Scientist: The target is a DUF309 domain-containing protein from Planococcaceae, with this sequence: MHLANHEAFQAYFYHYLVTEDYFECHEVLEELWKEVAPRDKSHLLVAFILVATSMYHWRRGNTKGATKSLTKALVLLEINASEVDSYVDSKKLEQQIQSKLIDISNEEAFSPVVFIVTSGTLAAAIEQFPEKQQVTDALIHRHTLRDRTEVIEARKQALHKRQR

The starting binder is a nanobody of 122 residues: QVQLQESGGGLVQPGGSLTLSCAASGYDFEDLLSGWFRQAPGKENEGVAAINGLLNRITYADSVKGRFTISRDNAKDTVYLRMNSLKPEDTAIYYCASGYSARFTPEGMNYWGQGTQVTVSS

Structure prediction before any mutation:
């Protein structure tokens, strides 16, 4: 049961490292956790969920929520270190989180925790991820999309109205 | 900022008892690892007792097990070390420490008290 092959796990790292959409990180991995390890609050997936939760709070200026989430994440990463090491450098991750917790407590500016992906399978999947393909397409069409700014703005307005 | 304030140290006769207190300010102890280290003259820093709020786990050094009791009052953000049946070898500076890590090692602790002397002497 190697998580590097699971699309939701790949999506988590794509959104975390590429789009910086920490809310989406939480959503996709919470669904995976409920599927593969329901009610296991000490599972490594919970640790990754909590890292994303912390970055979401910190970027929004909720330093108390960020500290609480990241502290819980660190404890769970330490408990699961050998399995975490299958996907990312667990020792460097723990060290970085310790440093970020100090930064948060000193009210430093937001600077996200960065994963060092060590799984070749996971790294390749992130590179090939479908939304990365869409981002590449958007970069190729960026010239054209500038000419269509009013269309993009209209789509955003329609999206906001629909979400109401 | 997070600050730890220790109290309760002193001089006591062998077989006596002391209770150390460590009051924290500036953060919530509930999920943190907290506990006590001690350093006797000429010896390395030794973990004595730790309480992990997230894991609901308490650990003791073998040398103090059965004699020392650690406890926590989350409403007061205070950790206590009740030391019974004290021996001369318990003589040391006792440091309160707290941190985000699950490992009770000096490297895993982010906050330290200034230390309080416990002397067990006849």
């Amino acid at each position: 049961m190697h998580l590097a092959n699971h699309e939701a796990f790949q999506a988590y790292f794509y959104h975390y490292l590429v789009t910086e959409d920490y809310f989406e990180c939480h959503e996709v991995l919470e669904e995976l956790w409920k599927e593969v390890a329901p009610r296991d609050k000490s599972h490594l997936l919970v640790a990754f969920i909590l890292v994303a939760t912390s970055m979401y709070h910190w970027r929004r200026g909720n330093t108390k929520g960020a500290t609480k989430s990241l502290t819980k994440a660190l404890v769970l990463l330490e408990i699961n270190a050998s399995e975490v090491d299958s996907y990312v450098d667990s020792k460097k991750l723990e060290q970085q989180i310790q440093s970020k917790l100090i930064d948060i407590s000193n009210e430093e500016a937001f600077s996200p925790v960065v994963f060092i992906v060590t799984s070749g399978t996971l790294a390749a999947a992130i590179e090939q991820f479908p939304e990365k393909q869409q981002v590449t397409d958007a970069l190729i069409h960026r010239h054209t999309l500038r000419d269509r700014t009013e269309v993009i703005e209209a789509r955003k307005q329609a999206l906001h109205k629909r979400q109401r | 900022q997070v600050q730890l304030q220790e109290s309760g140290g002193g001089l006591v006769q062998p077989g006596g008892s002391l209770t150390l207190s460590c009051a924290a300010s500036g953060y919530d102890f509930e999920d943190l690892l907290s506990g006590w280290f001690r350093q006797a003259p000429g010896k390395e820093n030794e973990g004595v007792a730790a309480i992990n709020g997230l894991l609901n786990r308490i650990t003791y050094a073998d040398s103090v097990k059965g004699r020392f009791t650690i406890s926590r009052d989350n409403a007061k953000d205070t950790v206590y070390l009740r030391m019974n049946s004290l021996k001369p070898e318990d003589t040391a500076i006792y440091y309160c420490a707290s941190g985000y890590s699950a490992r009770f090692t000096p490297e895993g602790m982010n906050y330290w008290g200034q230390g309080t002397q416990v002397t067990v002497s006849s």

How does it sit on the target?

Colleague: It has no placement that the predictions can settle on. All structures here, and all verdicts on whether a swap helps or hurts binding, are computed rather than measured. Residues are numbered sequentially along each chain, with no antibody numbering scheme.

Scientist: What happens to predicted affinity when N110Q is introduced into the binder's CDR3?

Colleague: Predicted affinity holds about steady, and the starting design remains the running best. Glutamine keeps asparagine's neutral amide and extends it by a methylene. Neither version docks convincingly, so there are no contacts to compare.

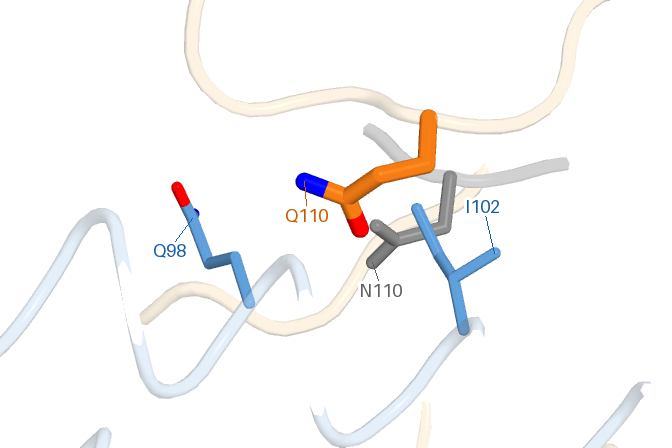
The binder's N110Q swap, old side chain in gray and new in orange, with target residues Q98 and I102 in blue. The close-ups each come from a single predicted structure, whose polar contacts are dashed; a bond that most other predictions lack is treated as absent in the text.

Scientist: Does the S101R candidate, also in CDR3, represent an improvement in binding?

Colleague: No, it is a predicted regression and is dropped. A small hydroxyl side chain gives way to a long, positively charged one. With the placement uncertain before and after, contacts cannot say whether size or charge is responsible.

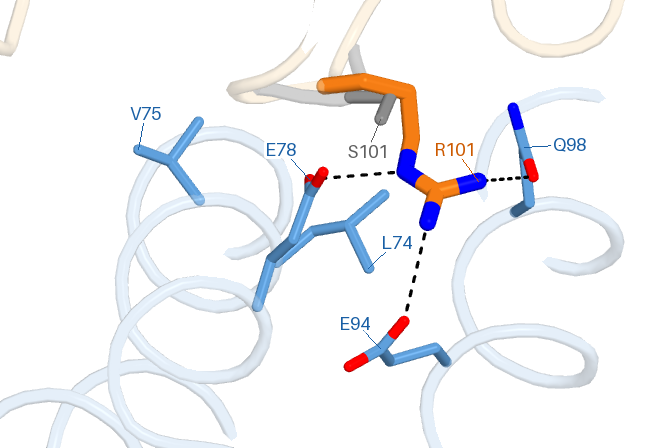
The binder's S101R swap with target residues L74, V75, E78, E94 and Q98.

Scientist: Is Y100P together with S101H predicted to improve on the running best?

Colleague: No, it is a step backward. In CDR3, proline removes an aromatic ring and constrains the backbone, while histidine adds bulk next door. The binder still lacks a reliable position, and the loss cannot be assigned to either swap alone.

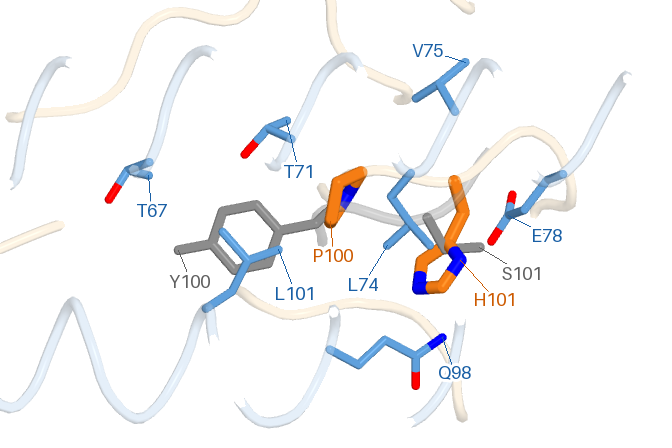
The binder's Y100P and S101H swaps with target residues including T71, L74, E78 and L101.

Scientist: Does R103N sacrifice binding strength?

Colleague: Yes, predicted strength is sacrificed, so R103 stays. This CDR3 position loses both reach and positive charge. Either could matter, but neither design sits definitely enough to reveal a lost partner.

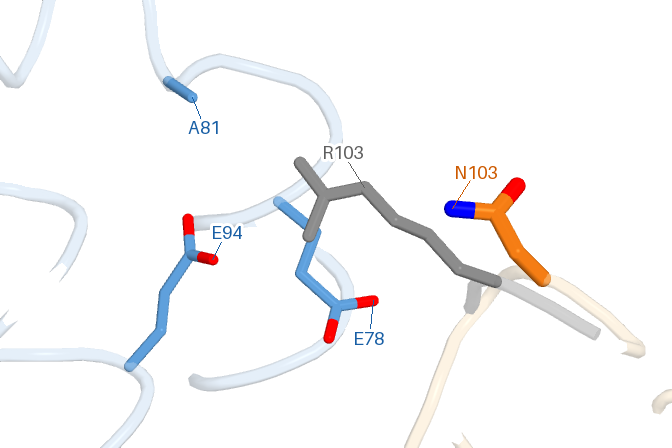
The binder's R103N swap with target residues E78, A81 and E94.

Scientist: What happens to affinity with S101F?

Colleague: Computed affinity falls, again without a dependable pose. Phenylalanine and arginine differ greatly in chemistry, but both are much larger than serine, which suggests that this CDR3 position has little room. Serine stays.

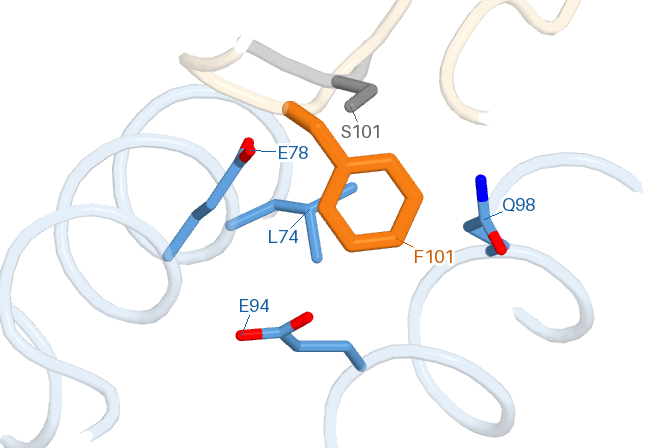
The binder's S101F swap with target residues L74, E78, E94 and Q98.

Scientist: Does L32E, in CDR1, improve binding?

Colleague: No, the prediction is a regression, and leucine is retained. Trading a hydrophobic side chain for a carboxylate can be costly in a sheltered spot, but there are no trustworthy contacts here to support that explanation.

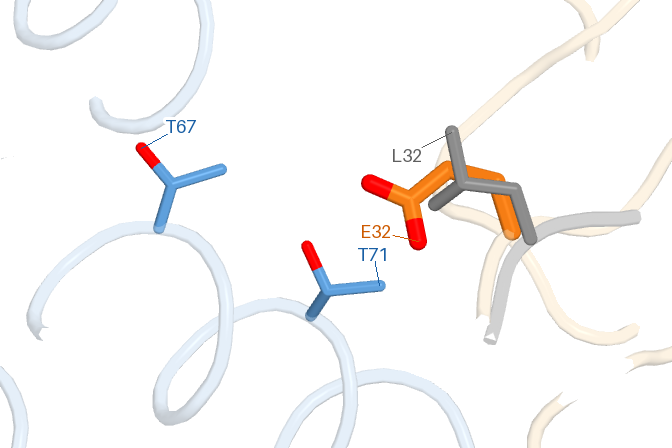
The binder's L32E swap with target residues T67 and T71.

Scientist: Is G108P expected to beat the running best?

Colleague: No, the two are roughly equal, so the starting design stands. Replacing flexible glycine with proline should stiffen this part of CDR3, yet the binder's placement remains unresolved.

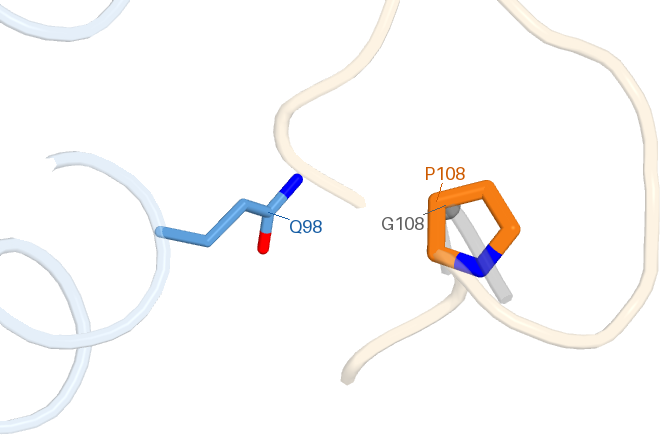
The binder's G108P swap with target residue Q98.

Scientist: Does combining Y27W and D28L in CDR1 sacrifice binding strength?

Colleague: No, predicted strength improves, and this candidate becomes the running best. The binder now takes up a recognizable position on the target's helices. Its W27 rests against target T67 and S105, and its L28 also meets T67. A larger ring and a hydrocarbon in place of a charge plausibly suit a surface that offers threonine's methyl group. The swaps arrive together, so this comparison credits only the pair.

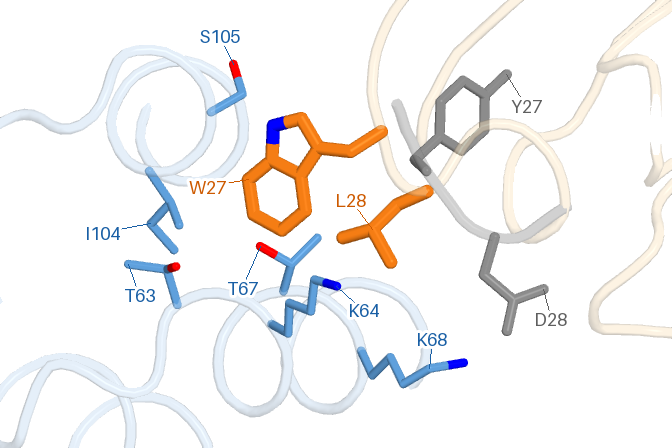
The binder's Y27W and D28L swaps with target residues including T63, K64, T67, K68 and S105.

Scientist: What happens to affinity when N52H is added in CDR2?

Colleague: Modelled affinity rises, and H52 joins W27 and L28 in the running best. Asparagine has no consistent contact with the target, whereas the histidine ring just grazes target V75. Elsewhere, binder L28 gains packing against target K68. So faint a touch hardly explains the gain alone, and a small adjustment in how the binder sits may contribute.

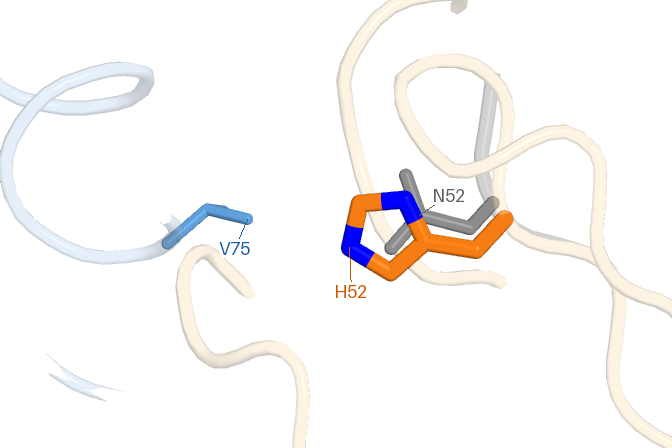
The binder's N52H swap with target residue V75.

Scientist: Does N110D, in CDR3, represent an improvement on that?

Colleague: No, it is a large predicted regression, so N110 stays. Both side chains lie against target I102, so the contacts alone do not account for it. Aspartate is nearly the same shape as asparagine but charged, and a carboxylate may be costly beside a hydrophobic isoleucine. That fits the tolerance of neutral glutamine, although that comparison involves a binder with no settled position.

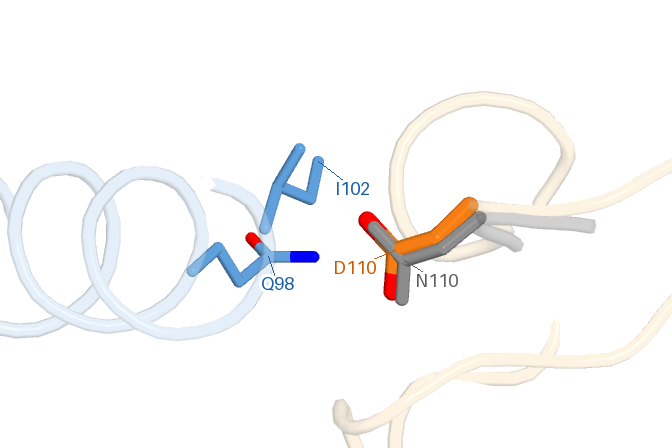
The binder's N110D swap with target residues Q98 and I102.

Scientist: Is the CDR3 pair Y100P and G108S predicted to improve on the running best?

Colleague: No, it is a long step backward, and neither swap is kept. Binder Y100 leans on target T71 and L101, and proline keeps those neighbors and adds L74. Binder position 108 only brushes target Q98, whether glycine or serine.

The changes spread further. Binder L55 picks up target I79 and binder A102 picks up target E78, but the binder's W27, L28 and N110 lose their packing against target T63, T67 and I102, respectively. A reshaped CDR3 may shift the whole binder, with the new contacts failing to repay the lost ones. The share due to each swap is unknown.

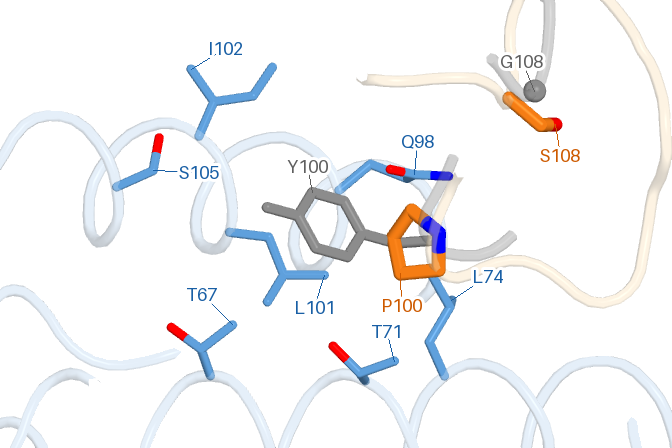
The binder's Y100P and G108S swaps with target residues including T71, L74, Q98 and L101.

Scientist: Does S101Q sacrifice binding strength?

Colleague: Yes, a great deal of predicted strength is lost, and serine stays. In the running best, binder S101 forms a hydrogen bond to target E78. With glutamine, the binder no longer docks reliably at all. Glutamine can also donate hydrogen bonds, so its length is the likelier problem, in line with the losses for arginine and phenylalanine.

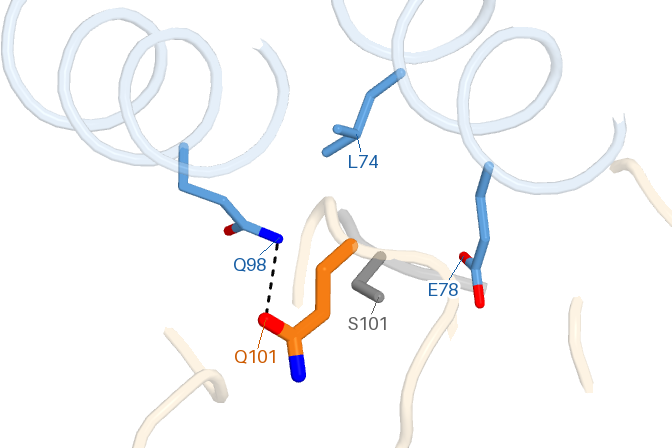
The binder's S101Q swap with target residues L74, E78 and Q98.

Scientist: What happens to affinity when W27Y restores the original CDR1 tyrosine?

Colleague: Expected affinity is about unchanged, and the running best keeps W27. Tryptophan spreads across target T63, K64 and T67, while tyrosine lies against K64 only. The extra coverage apparently adds little. This hints that D28L matters more in the earlier pair, though H52 is now present as well.

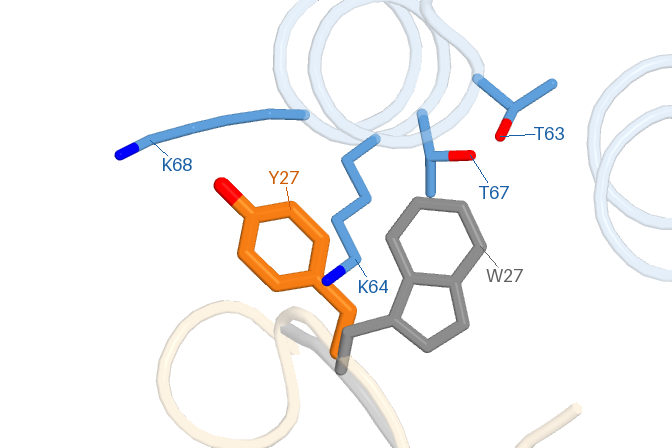
The binder's W27Y swap with target residues T63, K64, T67 and K68.

Scientist: Does the Y100M candidate improve binding?

Colleague: No, it is a severe predicted regression and is discarded. The CDR3 tyrosine sits against target T71 and L101, while the methionine version has no well-defined placement. Methionine is hydrophobic and fairly large, so those properties seem insufficient without tyrosine's flat, rigid ring or its hydroxyl.

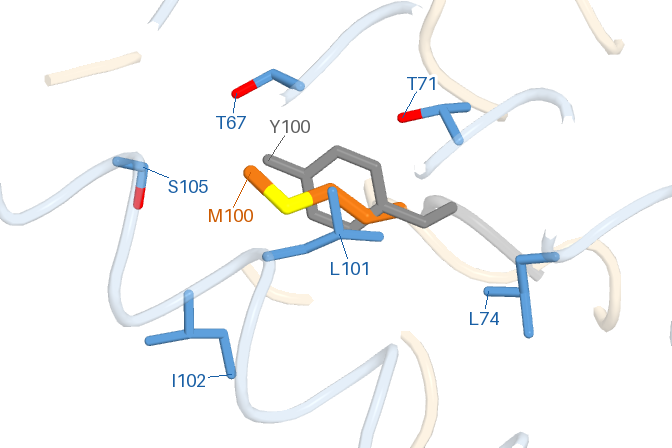
The binder's Y100M swap with target residues including T71, L74, L101 and I102.

Scientist: Is Y100A predicted to do better than the running best?

Colleague: No, it falls far behind, and Y100 stays. Alanine leaves just a methyl group where the ring meets target T71 and L101, and the pose again becomes uncertain. Together with methionine and both candidates containing Y100P, this suggests that the tyrosine anchors CDR3.

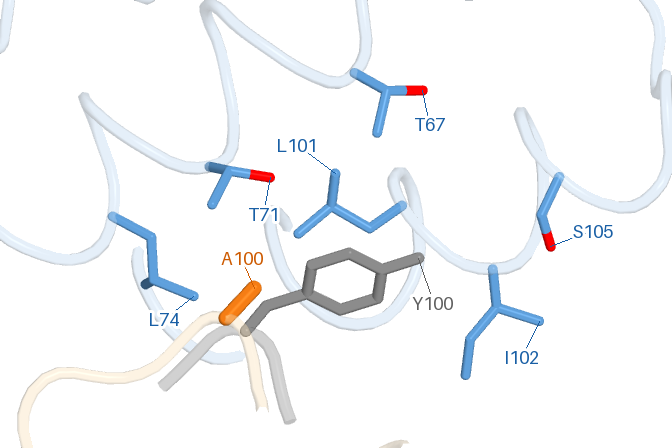
The binder's Y100A swap with target residues including T71, L74, L101 and I102.

Scientist: Does L54I, in CDR2, sacrifice binding strength?

Colleague: No, computed strength improves, and the swap enters the running best. Leucine contacts target T71 and K72, and isoleucine keeps both while also reaching V75. The two side chains are the same size, but isoleucine branches closer to the backbone, which probably fits this stretch of helix more snugly.

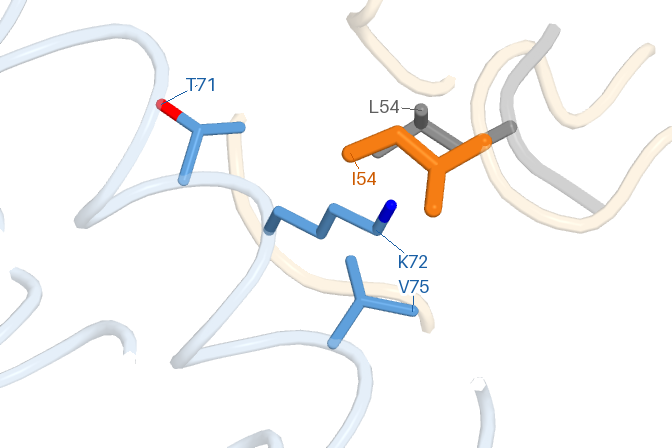
The binder's L54I swap with target residues T71, K72 and V75.

Scientist: Which design is best overall?

Colleague: The one carrying Y27W, D28L, N52H and L54I. It is predicted to bind far better than the start, although its modelled interface is only moderately certain. Its sequence is: QVQLQESGGGLVQPGGSLTLSCAASGWLFEDLLSGWFRQAPGKENEGVAAIHGILNRITYADSVKGRFTISRDNAKDTVYLRMNSLKPEDTAIYYCASGYSARFTPEGMNYWGQGTQVTVSS

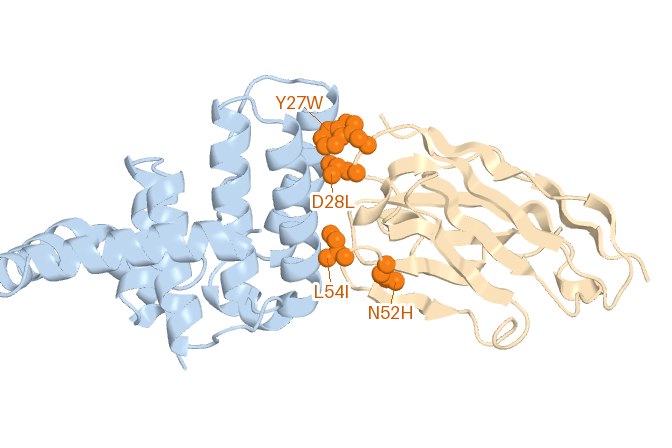
The whole final complex, with the target in pale blue, the binder in pale orange and the side chains that differ from the start as orange spheres.

Scientist: What does this target want from a binder?

Colleague: The predictions favor hydrophobic packing along its helices, supported by well-placed polar contacts. In CDR3, that means tyrosine at 100 against target T71 and L101, and a small serine at 101 to hydrogen-bond with target E78. That glutamate also accepts a backbone hydrogen bond from binder A102, which rests on target V75. Binder R103 forms salt bridges with target E78 and E94, which may explain why asparagine serves less well there.

In CDR2, they favor isoleucine at 54 against target T71, K72 and V75, with binder L55 also on V75 and histidine at 52. In CDR1, either tryptophan or tyrosine serves at 27, alongside leucine at 28 against target T67 and K68. Binder D31 adds a salt bridge to that same lysine.

The predictions argue against replacing the binder's Y100, enlarging S101, giving up the long, positive side chain at 103, or putting a negative charge at 32 or 110.